Target, an isopentenyl-diphosphate delta-isomerase from Bacteroidota: MERNKVILVDENDSVLGEMDKIDAHKQGHLHRAFSVFIFNNKGELLLQQRAEQKYHGAGLWTNTCCSHPQPGEDVLTSAEERLNHEMGLQSTLKFSHAFVYKSEVENNLIEHEYDHVFTGYIAGEPNINKDEVQDYKWMSLSEILEDIKNSPEIYTSWFKIALPQVIIDMEKNVL
Starting binder, a nanobody: EVQLVESGGGLVQAGGSLRLSCVASGITFDLDFMAWYRQPPGNERDWVATIFDEQTHYADSVKGRFTVSRDNAKNTLYLQMNSLEPEDTATYYCWDVLLKIWGQGTLVTVSS

Predicted starting complex, target first:
């Protein structure tokens, strides 16, 4: 109940208002979102499998955590809070990039999001919230990229769009 | 063993165009995940463009002016650069993201 709104934005991420989450997805309105990518010290990415009761993307594999800030929430703070809620993790998140994404998904819904992408590190294991997340795994980046090519249908669309740029941005930190 | 060799750089006036090539040689090579970087004189390397499968991504400074593409039959990655500006002056490098291999670089100089 308490997380049933989205922040409506224009293509420059300027706030236009708020709307009921399901209504925004039915009408395809551009709204603010975030995606979190957590890595371990082996360079493996933590994936989650979305719970079967999620209103879209149920059962699909995706990045560590993603959701929508509620009206008045700072996007970074919201991302940190949702990471803890869904995966039982705390990490200092760094901004990677943002992109606009529009796609038709299940149940006549439309994803139309201004997605803020964050990366972070953790040394331990997640403690998943089974109401939101049904499974998790660690995968190397090369295995993920190959699996996306061979079995794209098991991954969410936003994950497949965001991942290449996340990899590029992480390499800047090493080089 | 595997080598990336860039070419097509040179001197061009502002507003002009160049097409850079990056030819891959060695054992079996897959151009699925490639990038272009550039290093302006006296500066660090900056990301320019990425190609992964059918996706392309561009730095804001080149968006709309540069296009990355590839020809797998020729083992060649391309960067088409239009509407060049003096700020585009740099040595351009191709980068294989998975193998972590740099090319040798090709110099582009844009004069006003």

The target belongs to the enzyme family that interconverts the two five-carbon building blocks of isoprenoids. Residues are numbered sequentially along each chain shown. Every structure here is a computed model, and every verdict rests on predicted interface scores, not on measured affinities.

The site is built mostly from target helices. One stretch offers L141, S142, L145, I148 and K149; another runs from K160 and I161 through L163, P164, Q165, I167 and I168 to E171 and K172. L175 adds a greasy spot in a nearby loop. The surface is therefore largely apolar, with lysines at K149, K160 and K172 and an acid at E171.

In the starting design, binder F33 (CDR1) packs against target L145, P164 and I167, while F52 (CDR2) covers L145 and P164. D30 and D32 in CDR1 both form salt bridges with K149. Q55 in CDR2 hydrogen-bonds to the backbone of K160. In CDR3, W95 hydrogen-bonds to E171 and L98 rests on S142 and L145. Framework residues W47 and W102 pack at the edges, on Q165 and I168 and on L175 respectively.

## Mutant 1: D30E

This replacement lengthens an acidic side chain in CDR1. The binder bearing D30E is predicted to perform about like the working design, which stays as it was. D30 forms a salt bridge with target K149; E30 keeps the negative charge but makes no steady contact with the target. Since losing that contact costs so little, the D30 salt bridge probably contributes little to predicted binding.

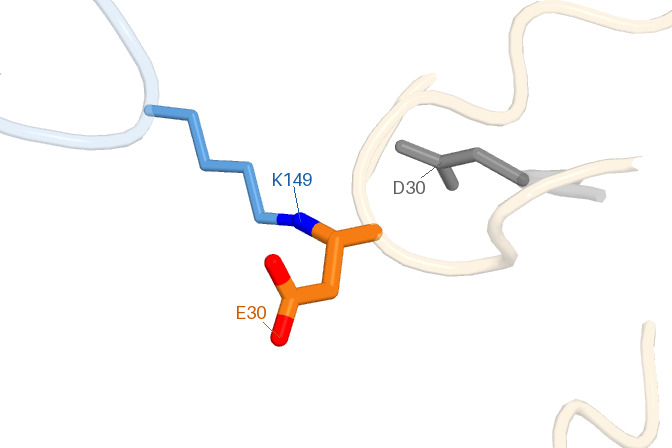
D30E, with the old binder laid onto the new pose: the old side chain is gray, the new one orange, and target K149 blue. Throughout, dashed lines are the polar contacts of just the one model drawn; the text follows the consensus of the predictions, so the two can differ.

## Mutant 2: K100L

Here a CDR3 lysine gives way to leucine. The predicted verdict on K100L is sharply reduced binding, and the replacement is dropped. K100 makes only slight contact with target E171, and L100 is not placed with any confidence. A likely reason is charge: lysine can complement the acidic E171, and leucine cannot.

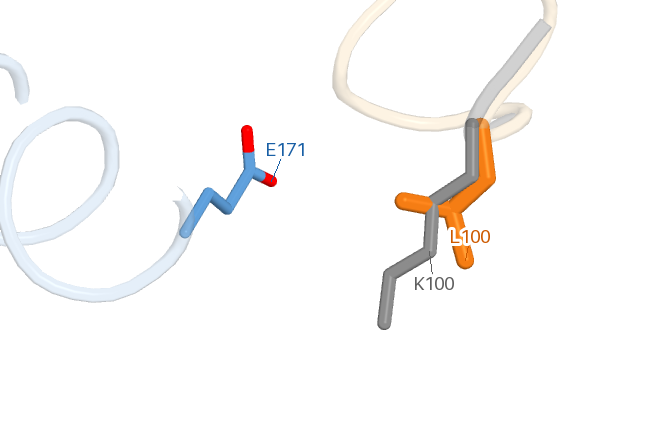
K100L, with the variant laid onto the earlier design's pose, near target E171.

## Mutant 3: V97N

This one puts a polar amide in place of a small apolar side chain in CDR3. V97N in the binder is expected to lower affinity for the target by a wide margin, so the working design is unchanged. V97 grazes target I167, I168 and E171; the model gives no reliable position for N97. Asparagine is probably a poor match for the two isoleucines, which offer its amide nothing polar to pair with.

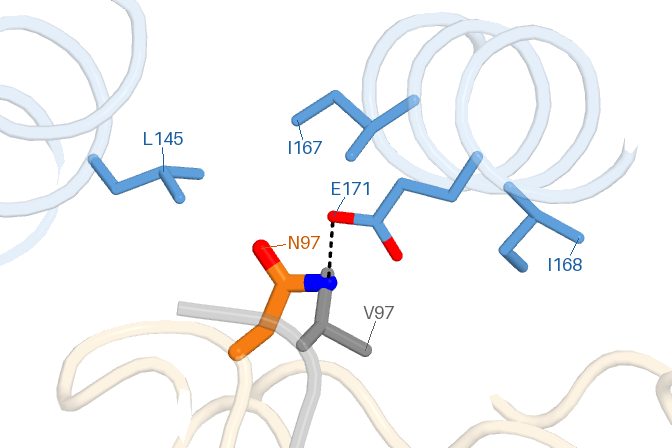
V97N, shown with target L145, I167, I168 and E171.

## Mutant 4: D32E

The second CDR1 acid gets the same lengthening as D30 did. The D32E variant's predicted affinity for the target decreases, and the replacement is not kept. D32 both packs against target K149 and forms a salt bridge with it, whereas E32 only grazes that lysine. The charge is the same, so the longer side chain presumably fits less well here.

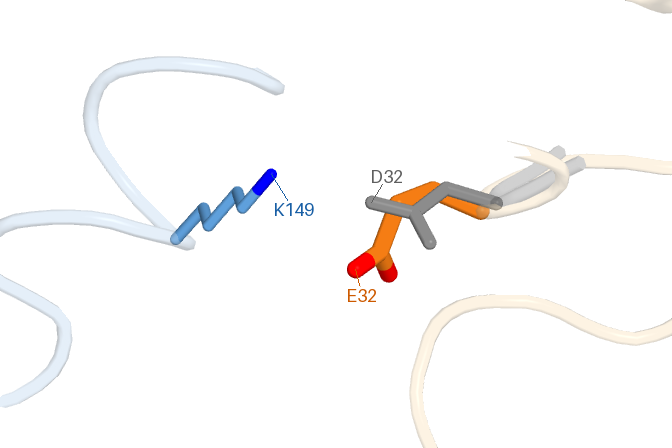
D32E, shown with target K149.

## Mutant 5: F33D and F52W

Two aromatic positions change together: F33 in CDR1 becomes aspartate, and F52 in CDR2 becomes tryptophan. The F33D and F52W variant is thought to leave this binder far less able to bind the target, and neither replacement is carried forward. F33 sits on target L145, P164 and I167, and F52 on L145 and P164; neither new side chain has a trustworthy placement. A charged aspartate is an unlikely partner for that apolar patch, but the pair is tested only together, so the loss can't be assigned.

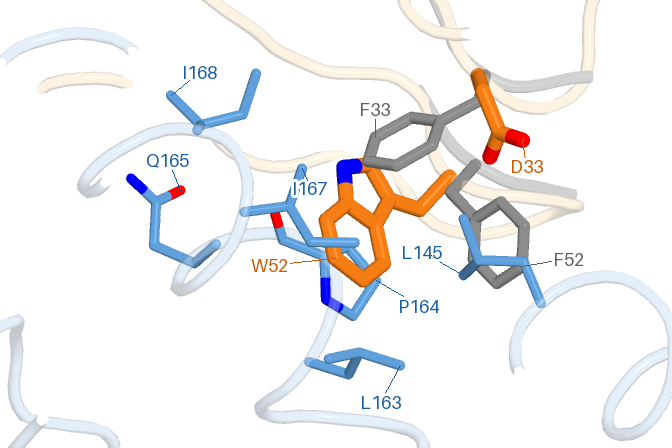
F52W and F33D, with the variant laid onto the earlier design's pose, near target L145, L163, P164, Q165, I167 and I168.

## Mutant 6: D30E and F52Y

D30E returns, now with a tyrosine replacing F52. Introducing D30E and F52Y into the binder is predicted to lower its affinity for the target, and the working design stands. The model settles on no dependable position for E30 or Y52, so the contacts of D30 with target K149 and of F52 with L145 and P164 can't be traced. Because D30E alone is close to neutral, suspicion falls on F52Y, whose added hydroxyl may sit poorly against apolar neighbors.

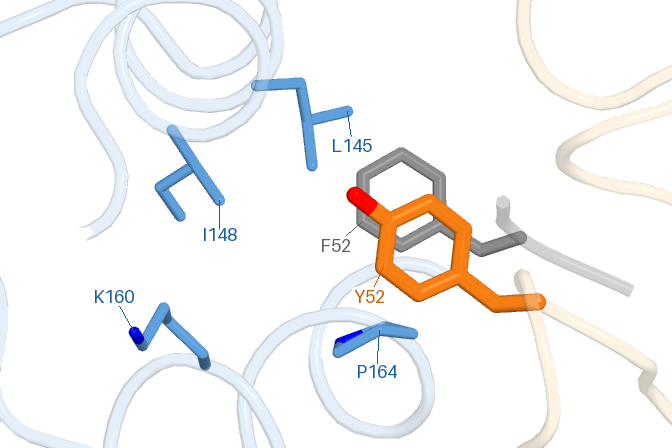
F52Y, shown with target L145, I148, K160 and P164.

## Mutant 7: F29D and F52W

This mutant pairs an aspartate at F29 in CDR1 with a tryptophan at F52. The binder bearing F29D and F52W is predicted to outperform the working design, and it becomes the new one. Position 29 has no steady target contact before or after. W52 keeps the packing of F52 on target L145 and P164 and adds I148. The larger aromatic surface may account for some of the gain, though F29D could contribute in a way the contacts don't show.

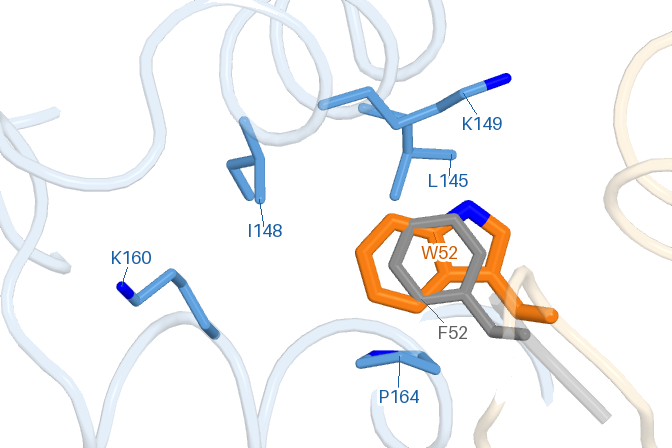
F52W, shown with target L145, I148, K149, K160 and P164.

## Mutant 8: D32P and W52Y

Proline replaces D32, and tyrosine replaces the new W52. The predicted verdict on D32P with W52Y is strongly reduced binding, so both are discarded. D32 had its salt bridge and packing with target K149, and W52 its contacts with L145, I148 and P164; neither replacement is confidently placed. Proline can't supply the negative charge that pairs with K149, and tyrosine is smaller than tryptophan. Either change could be to blame.

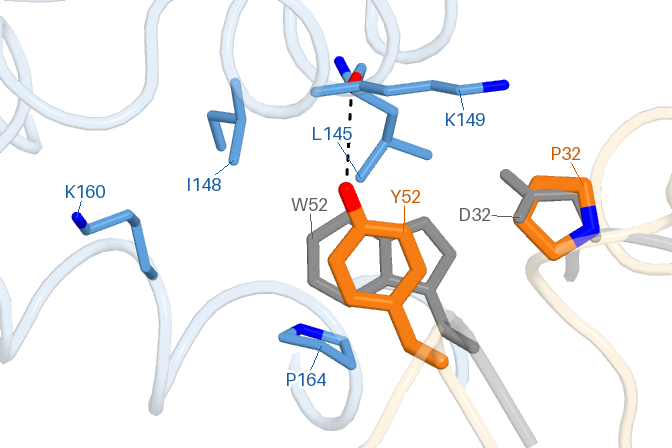
W52Y and D32P, shown with target L145, I148, K149, K160 and P164.

## Mutant 9: W52F

This replacement puts the original phenylalanine back at position 52 while leaving D29 in place. W52F in the binder is expected to lower affinity for the target considerably, and W52 stays. F52 still packs on target L145 and P164 but loses I148. Nearby, D32 no longer packs on K149, while Q55 picks up packing on I161. The smaller aromatic ring probably covers too little of the surface in this version of the binder.

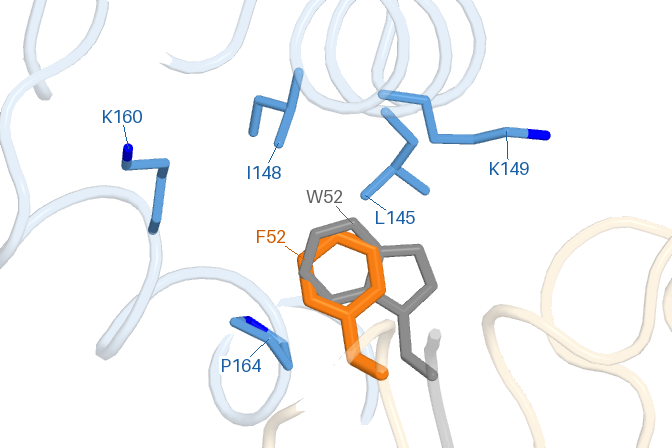
W52F, shown with target L145, I148, K149, K160 and P164.

## Mutant 10: H57N

At the far end of CDR2, histidine becomes asparagine. The H57N variant's predicted affinity for the target increases, and N57 joins the working design. Both side chains only brush target Q165. The visible change is next door, where the hydrogen bond from Q55 moves from the backbone of K160 to that of I161. These contacts don't clearly explain the gain.

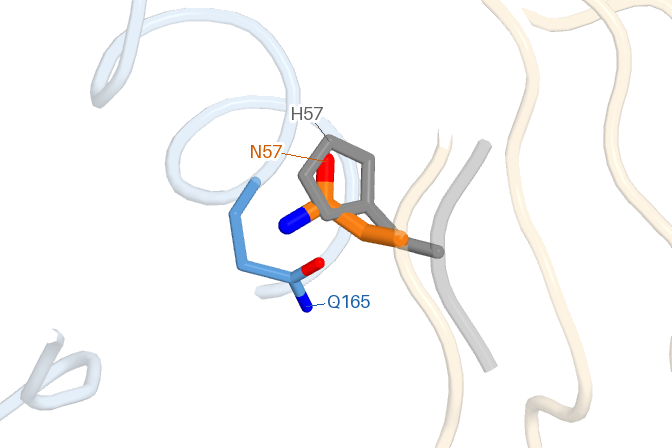
H57N, shown with target Q165.

## Mutant 11: F33V

The CDR1 phenylalanine is cut down to valine. The F33V variant is thought to leave this binder much less able to bind the target, so F33 remains. F33 packs on target L145, P164 and I167, while V33 has no position the model can vouch for. Valine is apolar too, so the likely problem is size: it is too small to cover what the ring covers.

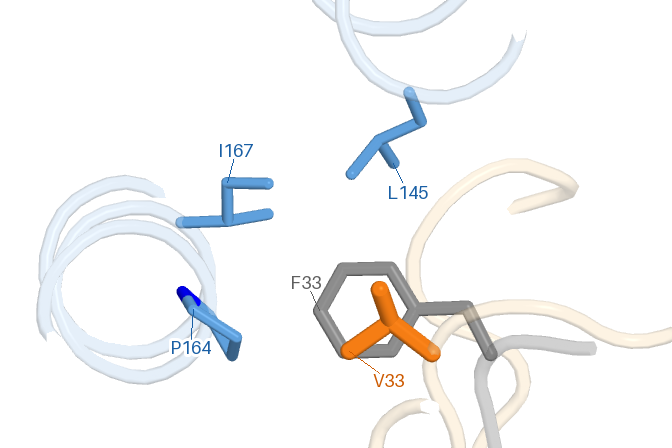
F33V, shown with target L145, P164 and I167.

## Mutant 12: F33I

Isoleucine, a bulkier aliphatic choice, is tried at the same position. Introducing F33I into the binder is predicted to lower its affinity for the target greatly, and the working design is retained. I33 still packs on target L145 and P164 but gives up I167. Partial coverage evidently isn't enough, which suggests that the broad, flat ring of phenylalanine matters here.

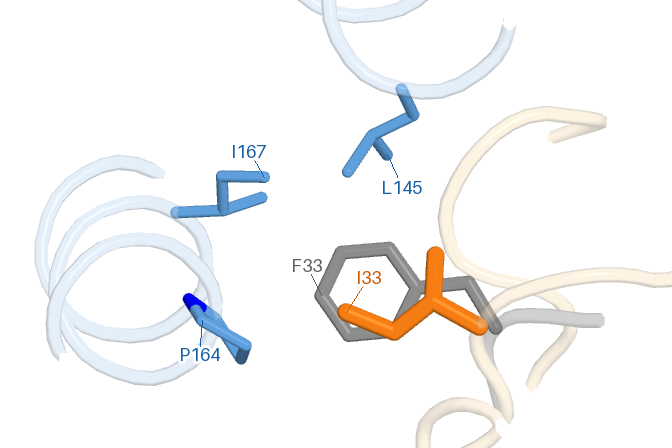
F33I, shown with target L145, P164 and I167.

## Mutant 13: D32N and F33I

F33I comes back, this time beside an asparagine at D32. The binder bearing D32N and F33I is predicted to underperform the working design by a large margin, and neither replacement is kept. Both new side chains lack a confident placement. D32N removes the charge that pairs with target K149, but F33I alone already costs a great deal, so this mutant can't show what the asparagine does.

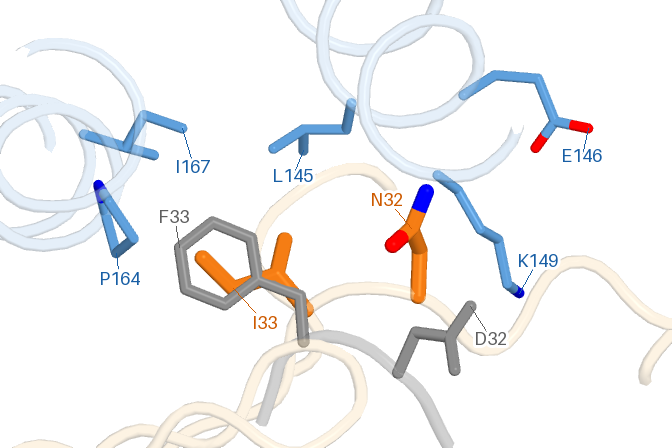
F33I and D32N, shown with target L145, E146, K149, P164 and I167.

## Mutant 14: Q55I

In CDR2, a polar glutamine becomes isoleucine. The predicted verdict on Q55I is improved binding, and I55 enters the working design. Q55 hydrogen-bonds to the backbone of target I161 and packs on the same residue; I55 gives up the hydrogen bond and keeps the packing. N57 now packs on Q165 as well. An apolar side chain probably suits I161 better, enough to outweigh the lost hydrogen bond.

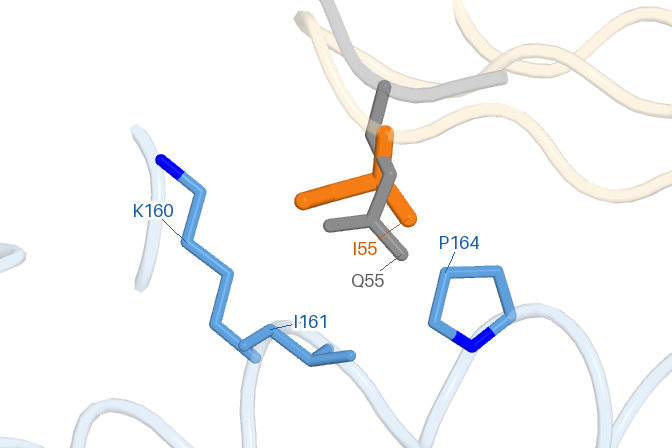
Q55I, shown with target K160, I161 and P164.

## Mutant 15: W52F and D53L

Phenylalanine returns at position 52, accompanied by leucine in place of D53 beside it. W52F with D53L in the binder is expected to raise affinity for the target, and the pair is carried forward. F52 packs on target L145 and P164, without the I148 and K160 contacts of W52. D53 had no steady contact, but L53 packs on L145, I148 and K149. Around them, D32 gains L145 and L98 gains L141, while F33 loses L145 and N57 loses Q165. Since W52F alone did badly in an earlier version, the leucine is the likelier source of the gain, though D53L is never tested by itself.

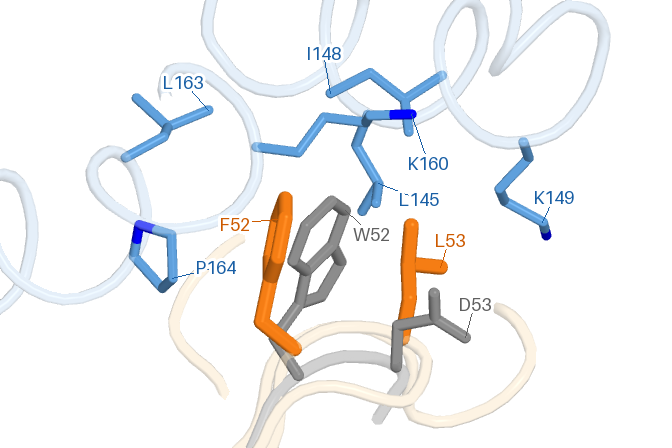
W52F and D53L, shown with target L145, I148, K149, K160, L163 and P164.

## Mutant 16: D32V and W95Y

Valine replaces D32 in CDR1, and tyrosine replaces W95 in CDR3. The D32V and W95Y variant's predicted affinity for the target decreases, and the working design holds. V32 still packs on target K149 but loses the salt bridge and the contact with L145. Y95 keeps the hydrogen bond to E171 but not the packing on E171 and L175. Lost charge at one position and lost aromatic surface at the other are both plausible causes, and the pair doesn't separate them.

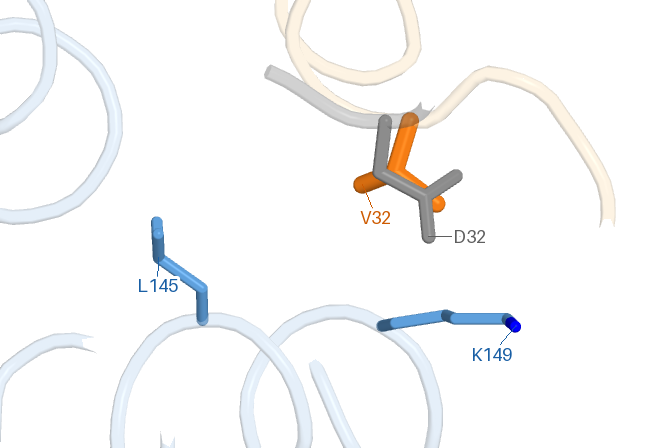
D32V, shown with target L145 and K149.

## The best design

The overall best is the binder that came out of mutant 15, predicted to be far better than the start. It differs from the starting design by F29D, D53L, Q55I and H57N, with the original phenylalanine back at position 52.

Final binder: EVQLVESGGGLVQAGGSLRLSCVASGITDDLDFMAWYRQPPGNERDWVATIFLEITNYADSVKGRFTVSRDNAKNTLYLQMNSLEPEDTATYYCWDVLLKIWGQGTLVTVSS

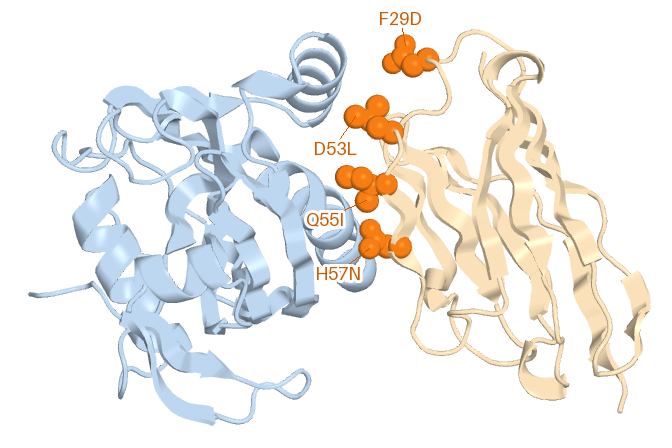
The whole final complex, with the target pale blue, the binder pale orange, and the side chains that differ from the start as orange spheres.

## What this target wants from a binder

The predictions favor a broad apolar surface framed by well-placed charges. F33 is central: valine and isoleucine each fall far short of it against the patch around P164 and I167. Position 52 also wants an aromatic ring, but the best one depends on its neighbor. Tryptophan is favored beside D53, while phenylalanine serves well beside L53. Tyrosine at 52 appears only in losing pairs, so the doubt about it remains.

Elsewhere in CDR2, apolar side chains pay off: isoleucine at 55 against I161, and probably leucine at 53 against L145, I148 and K149. Asparagine is favored over histidine at 57, for reasons the contacts leave open. The role of D29 is unresolved too.

For charge, D32 is the acid to keep opposite K149, since even glutamate is predicted to be worse. Position 30 tolerates either acid. In CDR3, K100 should stay basic, and in the final model it forms a salt bridge with E171. V97 should stay apolar, and W95 is best left alone, though its replacement was tried only alongside D32V.

What to avoid, then, is shrinking F33, placing a polar amide at 97, removing the positive charge at 100, or disturbing the acid at 32.